# Fitting a minibinder to a Bacillota immunity protein 30 domain

The binder covers a mostly helical surface of the target, an Immunity protein 30 domain-containing protein from Bacillota. The site includes acidic side chains interspersed with tyrosines, and a nonpolar patch bordered by charged residues.

Target sequence: MFKELDNLLSAETTVDSWYDDGCVIASEILSEFSSSDWDILSNQVLSKPIEWQRKIAYCLDNKCSVHELNILISLLSTNDEELFEICIDTLRSYSSQESKNMILDNPQILQRVNDLLPTASIPVRKMLEDFLAKIRS

Starting binder, a helical design of 91 residues: SELEKIYRDAAEFIRFIKQRRYHQIAKKFLEKIIENNGNVEAMLDIARELRKVVEELEEEAENEQEKLSIENLYLLVDFLEEEFTEILKRQ

Computed backbone of the complex, before any changes:
Amino acid sequence: MFKELDNLLSAETTVDSWYDDGCVIASEILSEFSSSDWDILSNQVLSKPIEWQRKIAYCLDNKCSVHELNILISLLSTNDEELFEICIDTLRSYSSQESKNMILDNPQILQRVNDLLPTASIPVRKMLEDFLAKIRS
Amino acid sequence: SELEKIYRDAAEFIRFIKQRRYHQIAKKFLEKIIENNGNVEAMLDIARELRKVVEELEEEAENEQEKLSIENLYLLVDFLEEEFTEILKRQ
């Protein structure tokens, strides 16, 4: 299953095509992941190109599992602001207290969100504020 | 221009709408708004039509992803109505 995901994420796609169709296909592949597939993904995700990372970050709320959350948390260390924003947006789907506690165990995440607020575009600022409201509730 | 910035921000809001059906609806409404460039009263009417659609979708929403997408749709509509209303007040 990982090889199928890697092939999908490595293919050239437009942003609109990914949001419209590609993420649905990725979510179907992720639904079939074994523990071995998750291990391979976890070990390789940070070595992948930035576009690969942005594509998967958008889709890591399929089941909001611990596997998906751990990958998102590892991606949040990125220097790429667009990837960081995608990860925060995806984390908004994680509503369980366990997930919130895992996110809060990484206080640099909230610090970086707060640092982005003054310069964010209106849509990004609204998304970041919603994230902060939800994580602290 | 001011309208072009509004279109770009609206498109960015739409990126945060992950439920596929809701995403496509929002895209169609933004396309209608852009086609009415220069007629801000028509744009505001179209944004109000989108709000009615979002209210209907909200009644059908069952899971958390759908509910989050509804919240993001309301953010989009609130943004559009506020921006277009402000333009009309200055005219």
């Amino acid at each position: 299953m990982f090889k199928e995901l890697d092939n999908l994420l490595s293919a050239e796609t437009t942003v609109d095509s990914w949001y419209d169709d590609g993420c649905v296909i990725a979510s179907e592949i992720l639904s079939e992941f074994s523990s071995s597939d998750w291990d391979i993904l976890s070990n390789q995700v940070l070595s992948k190109p930035i576009e690969w990372q942005r594509k998967i970050a958008y889709c890591l709320d399929n089941k909001c599992s611990v596997h998906e959350l751990n990958i998102l948390i590892s991606l949040l260390s990125t220097n790429d602001e667009e990837l960081f924003e995608i990860c925060i947006d995806t984390l908004r789907s994680y509503s369980s207290q366990e997930s919130k506690n895992m996110i809060l165990d990484n206080p640099q995440i909230l610090q970086r969100v707060n640092d982005l607020l003054p310069t964010a575009s209106i849509p990004v600022r609204k998304m970041l504020e919603d994230f902060l409201a939800k994580i602290r509730s | 221009s001011e309208l072009e910035k509004i279109y770009r921000d609206a498109a960015e809001f739409i990126r945060f709408i992950k439920q596929r059906r809701y995403h496509q609806i929002a895209k169609k409404f933004l396309e209608k708004i852009i086609e009415n460039n220069g007629n801000v009263e028509a744009m505001l009417d179209i944004a109000r039509e989108l709000r009615k659609v979002v209210e209907e979708l909200e009644e059908e929403a069952e899971n958390e992803q759908e509910k989050l997408s509804i919240e993001n749709l309301y953010l989009l509509v609130d943004f559009l109505e506020e921006e277009f209303t402000e333009i009309l007040k200055r005219q």

Every structure and binding effect here is computed rather than measured. Each variant is built on and compared with the reference, the best design so far. Residues belong to the binder unless marked as the target's.

## D9W + E12M + F16N + K18Q

In helix 1, D9, E12 and F16 touch target P123, with F16 also reaching target V124 and M127. Loop residue K18 pairs with target D61. What is the consequence for binding?

Result: Greatly reduced predicted binding. The model cannot place the binder reliably, so new contacts are unknown. Lost packing and charge pairing are plausible causes.

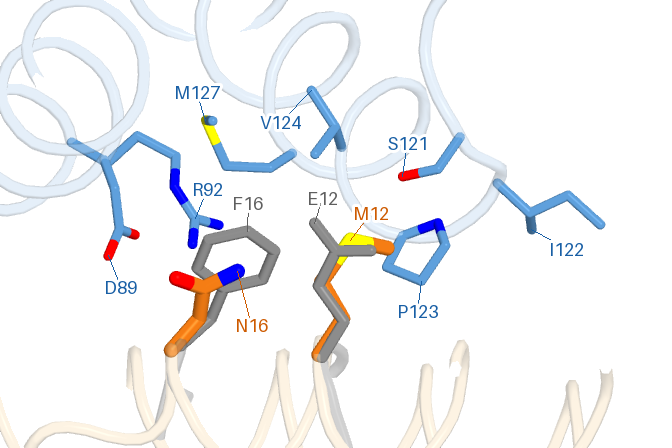
E12M and F16N overlaid on the reference pose near target P123 and M127, with old side chains gray, new ones orange and target residues blue. Throughout, dashed lines are the polar contacts of just the one model drawn; the text follows the consensus of the predictions, so the two can differ.

## Q65K

Q65, in helix 4, grazes target D61. What would you expect lysine to do to binding?

Result: Strengthen it, the model predicts, making this the reference. K65 forms a salt bridge with target D61, which probably helps in this setting.

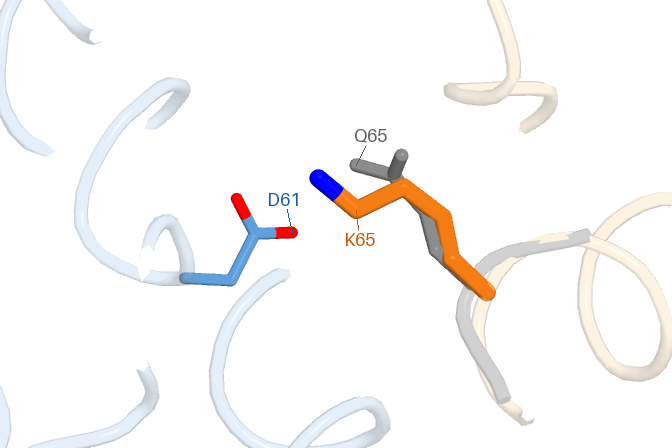
Q65K beside target D61.

## F13I + F16G + K18Y + L75Q

F13 and F16 cover target P123, K18 pairs with target D61, and L75 skims target K126. What is the binding outcome?

Result: A large predicted reduction, with no dependable placement. Stripping the rings from helix 1 and the charge from the loop may both contribute.

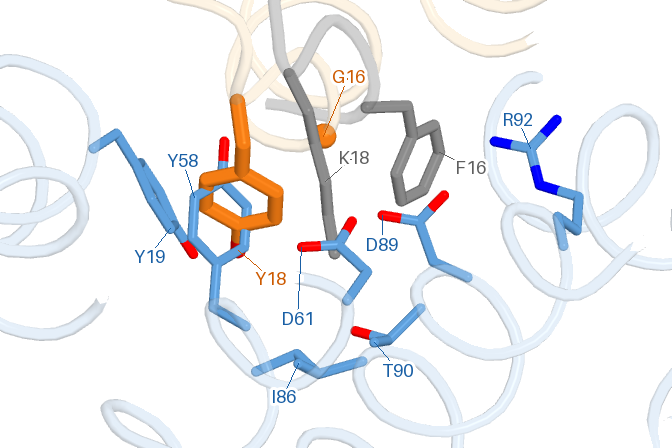
K18Y and F16G overlaid on the reference pose near target Y58, D61 and D89.

## Q24R + K27E

In helix 2, Q24 hydrogen-bonds to target D20, and K27 forms a salt bridge with it. Is binding better or worse?

Result: Worse, as modelled. R24 finds no lasting partner, and E27 lies near target D16, suggesting that repulsion has replaced attraction.

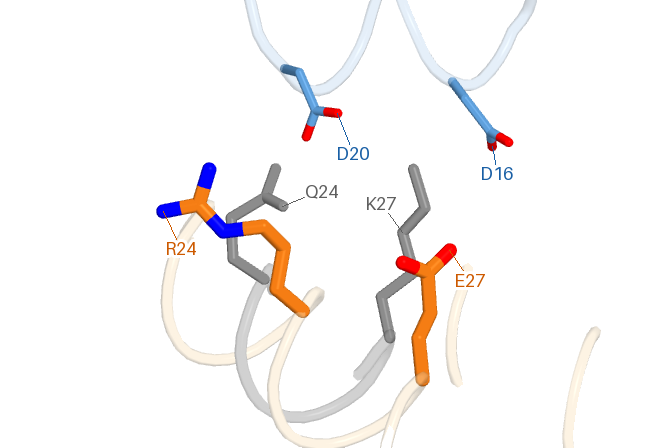
K27E and Q24R near target D16 and D20.

## L30F + D45N

Neither L30 in helix 2 nor D45 in helix 3 consistently touches the target. What follows for binding?

Result: Enhanced predicted binding, and a new reference. Both positions remain out of contact, while F13 gains packing on target V124 and E12 loses its hold on target S121 and P123. These shifts do not clearly explain the gain.

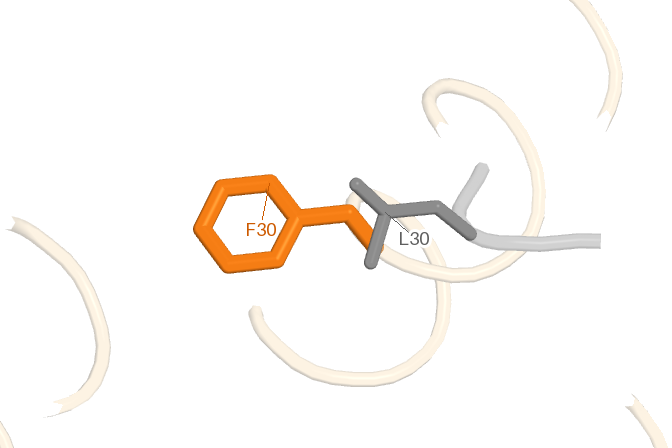
L30F, with no target residue close enough to draw.

## K5E + E12H + L75F + F84Y

L75, in helix 4, now rests against target K126 and M127, while the others lack stable contacts. How would you expect binding to respond?

Result: It is predicted to strengthen, and all four mutations enter the reference. H12 meets target P123, F75 lies against target K126 and D130, and E5 and Y84 stay unengaged. The rings at 12 and 75 may improve the fit, but no mutation is tested alone.

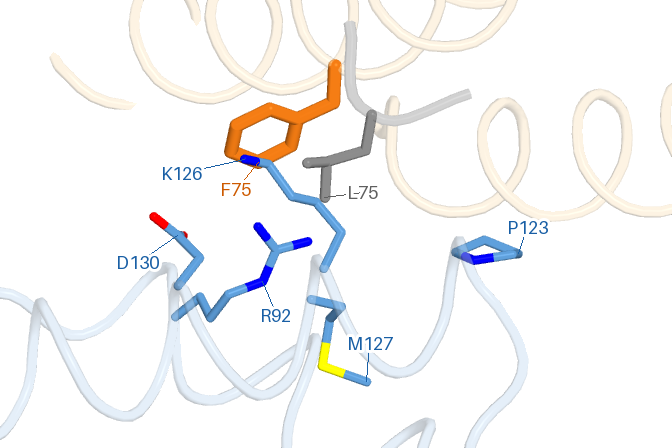
L75F near target K126, M127 and D130.

## F13Y

F13 lies against target I122, P123 and K126. What is the outcome of adding a hydroxyl?

Result: No meaningful predicted shift, so F13 stays. Tyrosine still covers target P123 and K126, suggesting that the shared ring does the work.

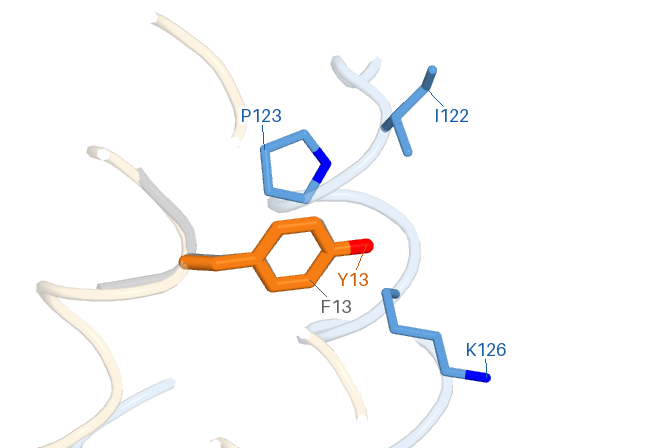
F13Y beside target I122, P123 and K126.

## H12I

H12 leans on target P123. Does isoleucine leave binding better or worse?

Result: Neither; predicted binding is about equal, and H12 stays. Isoleucine touches the same proline, so this contact apparently needs no ring.

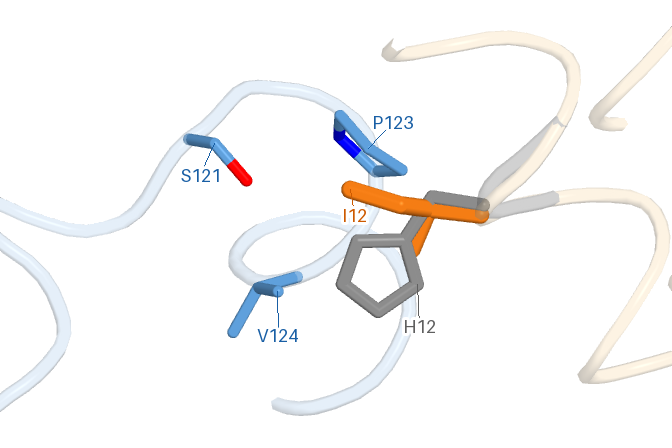
H12I near target S121, P123 and V124.

## D9E + R20A + E71F + F79N

D9 and F79 touch target P123 and I122, respectively, while R20 and E71 pair with target D21 and K134. What is the consequence?

Result: Sharply reduced predicted binding. E9 keeps packing and F71 meets target D130, but the salt bridges vanish and N79 scarcely reaches target I122. These losses may add up.

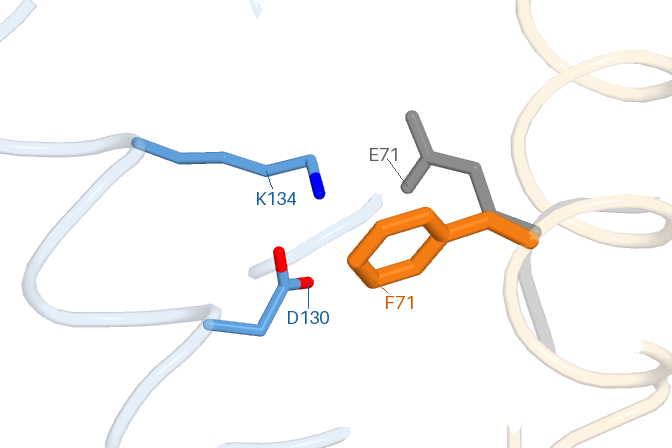
E71F near target D130 and K134.

## F13K + H23K + K65R + E71L

F13 covers the nonpolar patch, H23 contacts target Y19 and D20, K65 bonds to the target backbone at D61 and N62, and E71 pairs with target K134. What should happen to binding?

Result: It is predicted to weaken greatly. K13, K23 and R65 form salt bridges with target E85, D20 and D61, but L71 makes little contact, and F16 and F79 lose packing. The new charge pairs probably cannot offset a disturbed nonpolar patch.

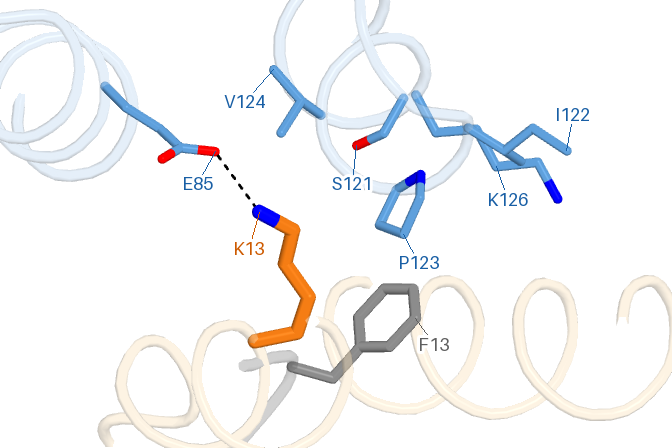
F13K near target E85, P123 and V124.

## F16Y + N37S

F16 sits against target D89, P123 and M127, while loop residue N37 has no regular partner. What is the binding outcome?

Result: No appreciable predicted change, and neither mutation is kept. Y16 preserves the packing, so the site seems to tolerate a hydroxyl.

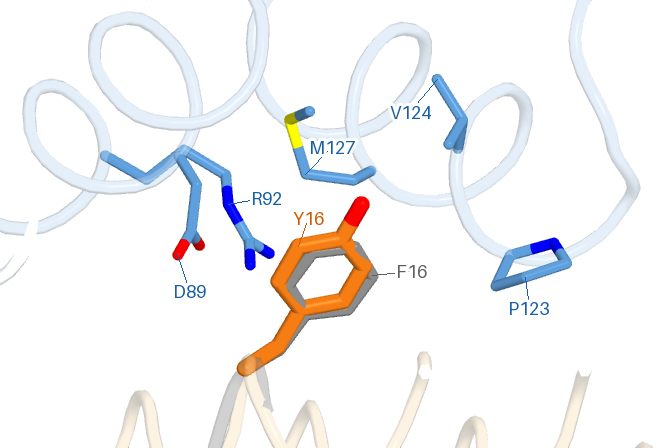
F16Y beside target D89, P123 and M127.

## E71Y + F75W

E71 sits between target K134 and the like-charged D130, while F75 touches target K126 and D130. Is binding better or worse?

Result: Neither, by prediction, so the reference stands. Y71 hydrogen-bonds to target D130, and W75 also reaches target R92 and M127. These gains may merely balance the lost salt bridge to target K134.

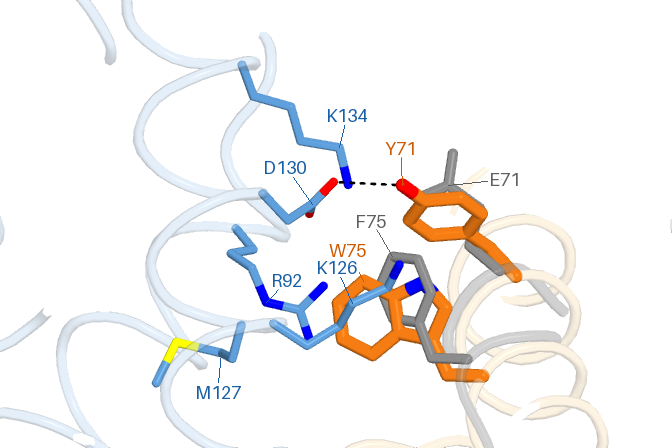
F75W and E71Y near target R92, K126, M127 and D130.

## K18Y

K18 rests on target Y58, hydrogen-bonds to its backbone and to target T90, and pairs with target D61. What does tyrosine mean for binding?

Result: Greatly reduced predicted binding. Y18 touches target Y19 and Y58 and hydrogen-bonds to target D61, but a neutral ring apparently cannot replace the charge and bonding network of lysine's tip.

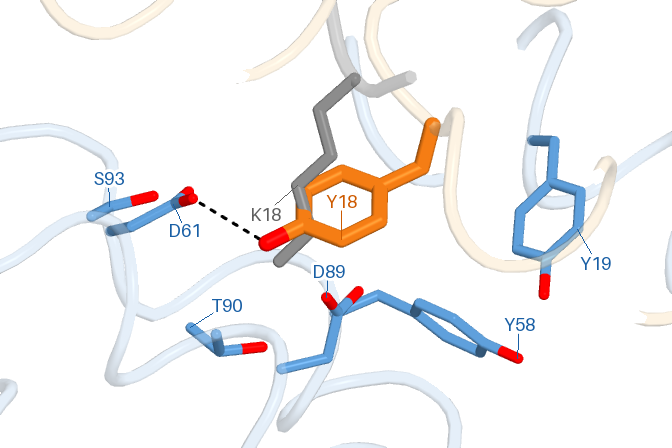
K18Y among target Y19, Y58, D61 and T90.

## R20Y + K65H

R20, in helix 2, pairs with target D21, and K65 bonds to the target backbone. What effect would you expect, if any?

Result: Probably none, according to the model, and the reference stays. Y20 hydrogen-bonds to target D21 and lies against target D20 and V24, while H65 disengages. Either the old contacts are dispensable here or tyrosine compensates.

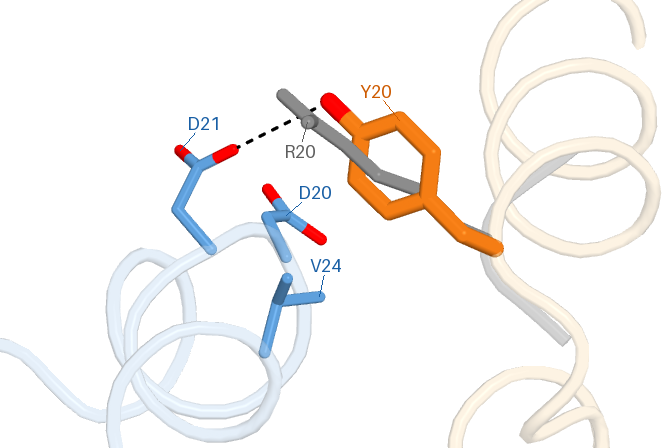
R20Y near target D20, D21 and V24.

## R15E

R15, in helix 1, lies against target Y19, and its backbone bonds to target Y58. What is the outcome of reversing its charge?

Result: A predicted reduction. E15 retains the packing but loses the hydrogen bond, and its negative charge probably suits nearby target E82 poorly.

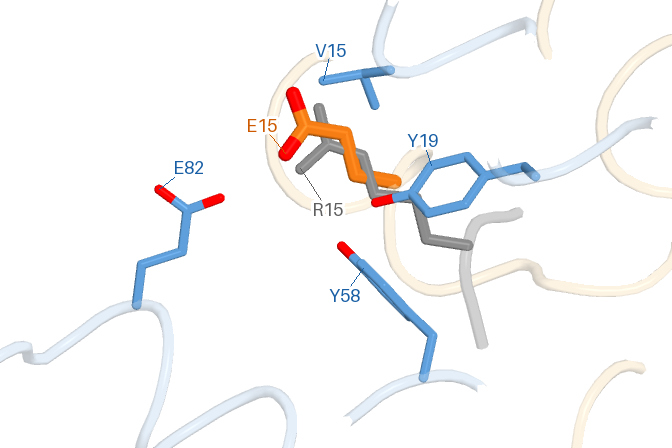
R15E near target Y19, Y58 and E82.

## R15L + L68Y

R15 contacts target Y19 and Y58, while L68 in helix 4 touches target R92 and S93. Does this pair bind better or worse?

Result: Worse, the model predicts. L15 preserves arginine's contacts, while Y68 moves to target K134. The missing charge, the displaced packing or both may be responsible.

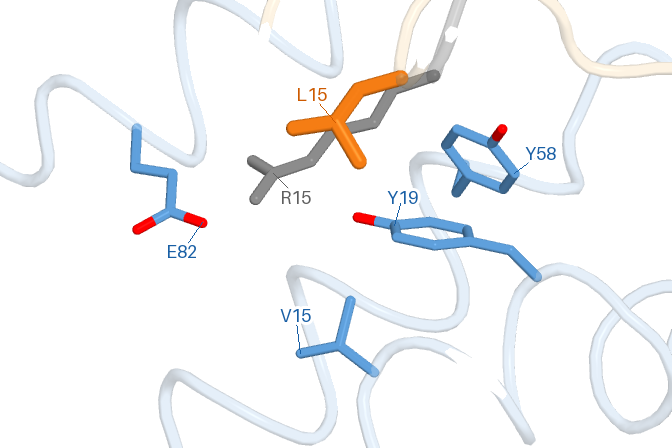
R15L near target Y19, Y58 and E82.

## H12T + F79G + L80F + E83F

H12 touches target P123, F79 covers target I122, E83 grazes that isoleucine, and L80 has no stable contact. What is the consequence?

Result: Reduced predicted binding. T12 and F80 lack partners, and G79 and F83 only brush the patch. The added rings seem unable to replace the lost packing, and glycine may also loosen helix 4.

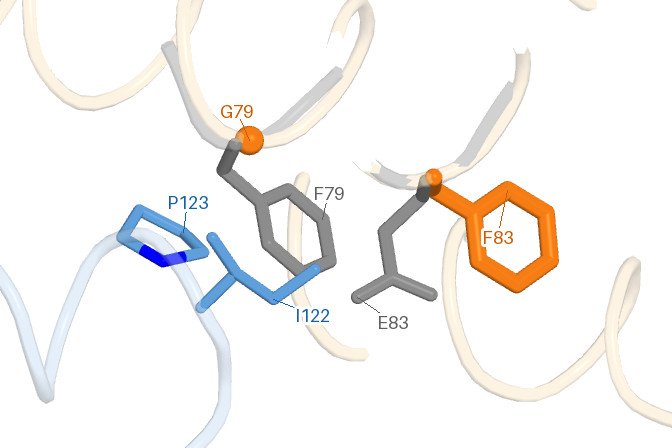
F79G and E83F near target I122 and P123, with the old binder overlaid on the new pose.

## H23R + K32Q + K65Q + F75M

H23 contacts target Y19 and D20, K65 the target backbone, and F75 target K126 and D130. K32 is unengaged. What would you expect for binding?

Result: Probably no change, as modelled, and nothing is carried forward. R23 pairs with target D20, Q65 bonds to the backbone of target D61, and M75 touches target D130. The new salt bridge may offset small losses.

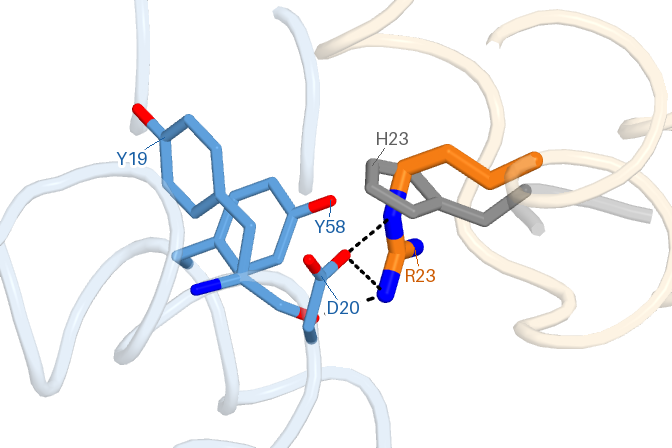
H23R near target Y19, D20 and Y58.

## F13V + F16G

Together, these phenylalanines cover target I122, P123, K126, M127 and D89. What is the outcome of shrinking both?

Result: A large predicted reduction. V13 holds only target P123, and G16 hardly reaches the surface. Lost nonpolar coverage is the likely cause, perhaps compounded by glycine's flexibility.

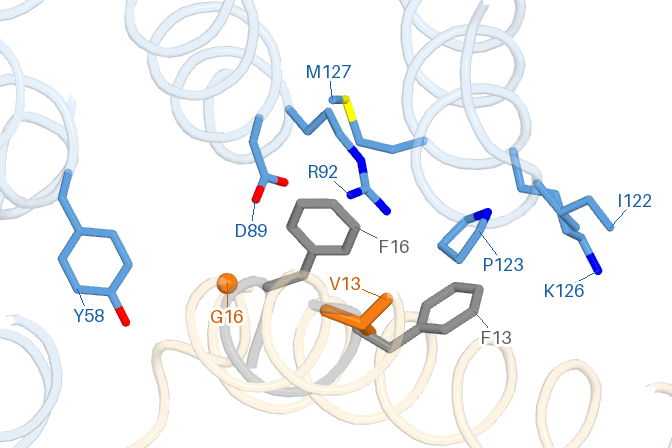
F16G and F13V near target D89, I122, P123 and M127.

## The final design and its interface

The best design carries K5E + E12H + L30F + D45N + Q65K + L75F + F84Y. It is predicted to bind far better than the starting binder, with a confidently modelled interface.

Final sequence: SELEEIYRDAAHFIRFIKQRRYHQIAKKFFEKIIENNGNVEAMLNIARELRKVVEELEEEAENEKEKLSIENLYFLVDFLEEEYTEILKRQ

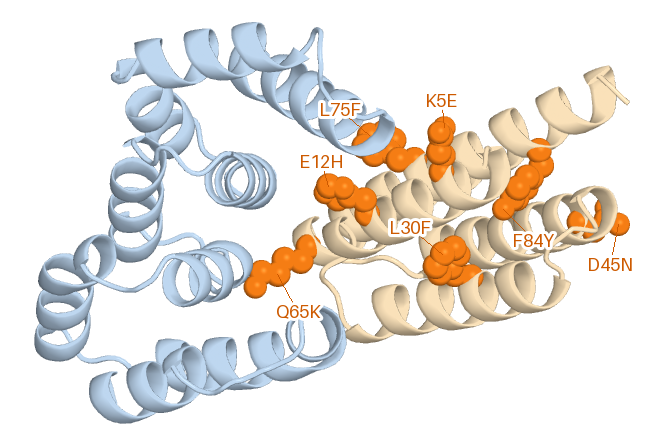
The final complex, with the target pale blue, the binder pale orange and side chains changed from the start as orange spheres.

The predictions favor aromatic rings at binder positions 13 and 16, either phenylalanine or tyrosine, over the patch around target P123. F79 and L68 appear to support this packing, although they change only alongside other residues. Position 12 accepts histidine or isoleucine, and position 75 tolerates several large nonpolar side chains in the combinations tried.

Along the target's acidic surface, the predictions favor positive charge, most clearly K18, followed by R15 and probably K27. K65 helps when introduced but later proves replaceable in combination, as do R20, H23 and E71.

They disfavor shrinking the central rings, putting tyrosine at 18, or placing an acid at 15 and probably 27. Lysine at 13 and small residues at 79 are also suspect, since new contacts elsewhere do not rescue predicted binding in the variants that carry them.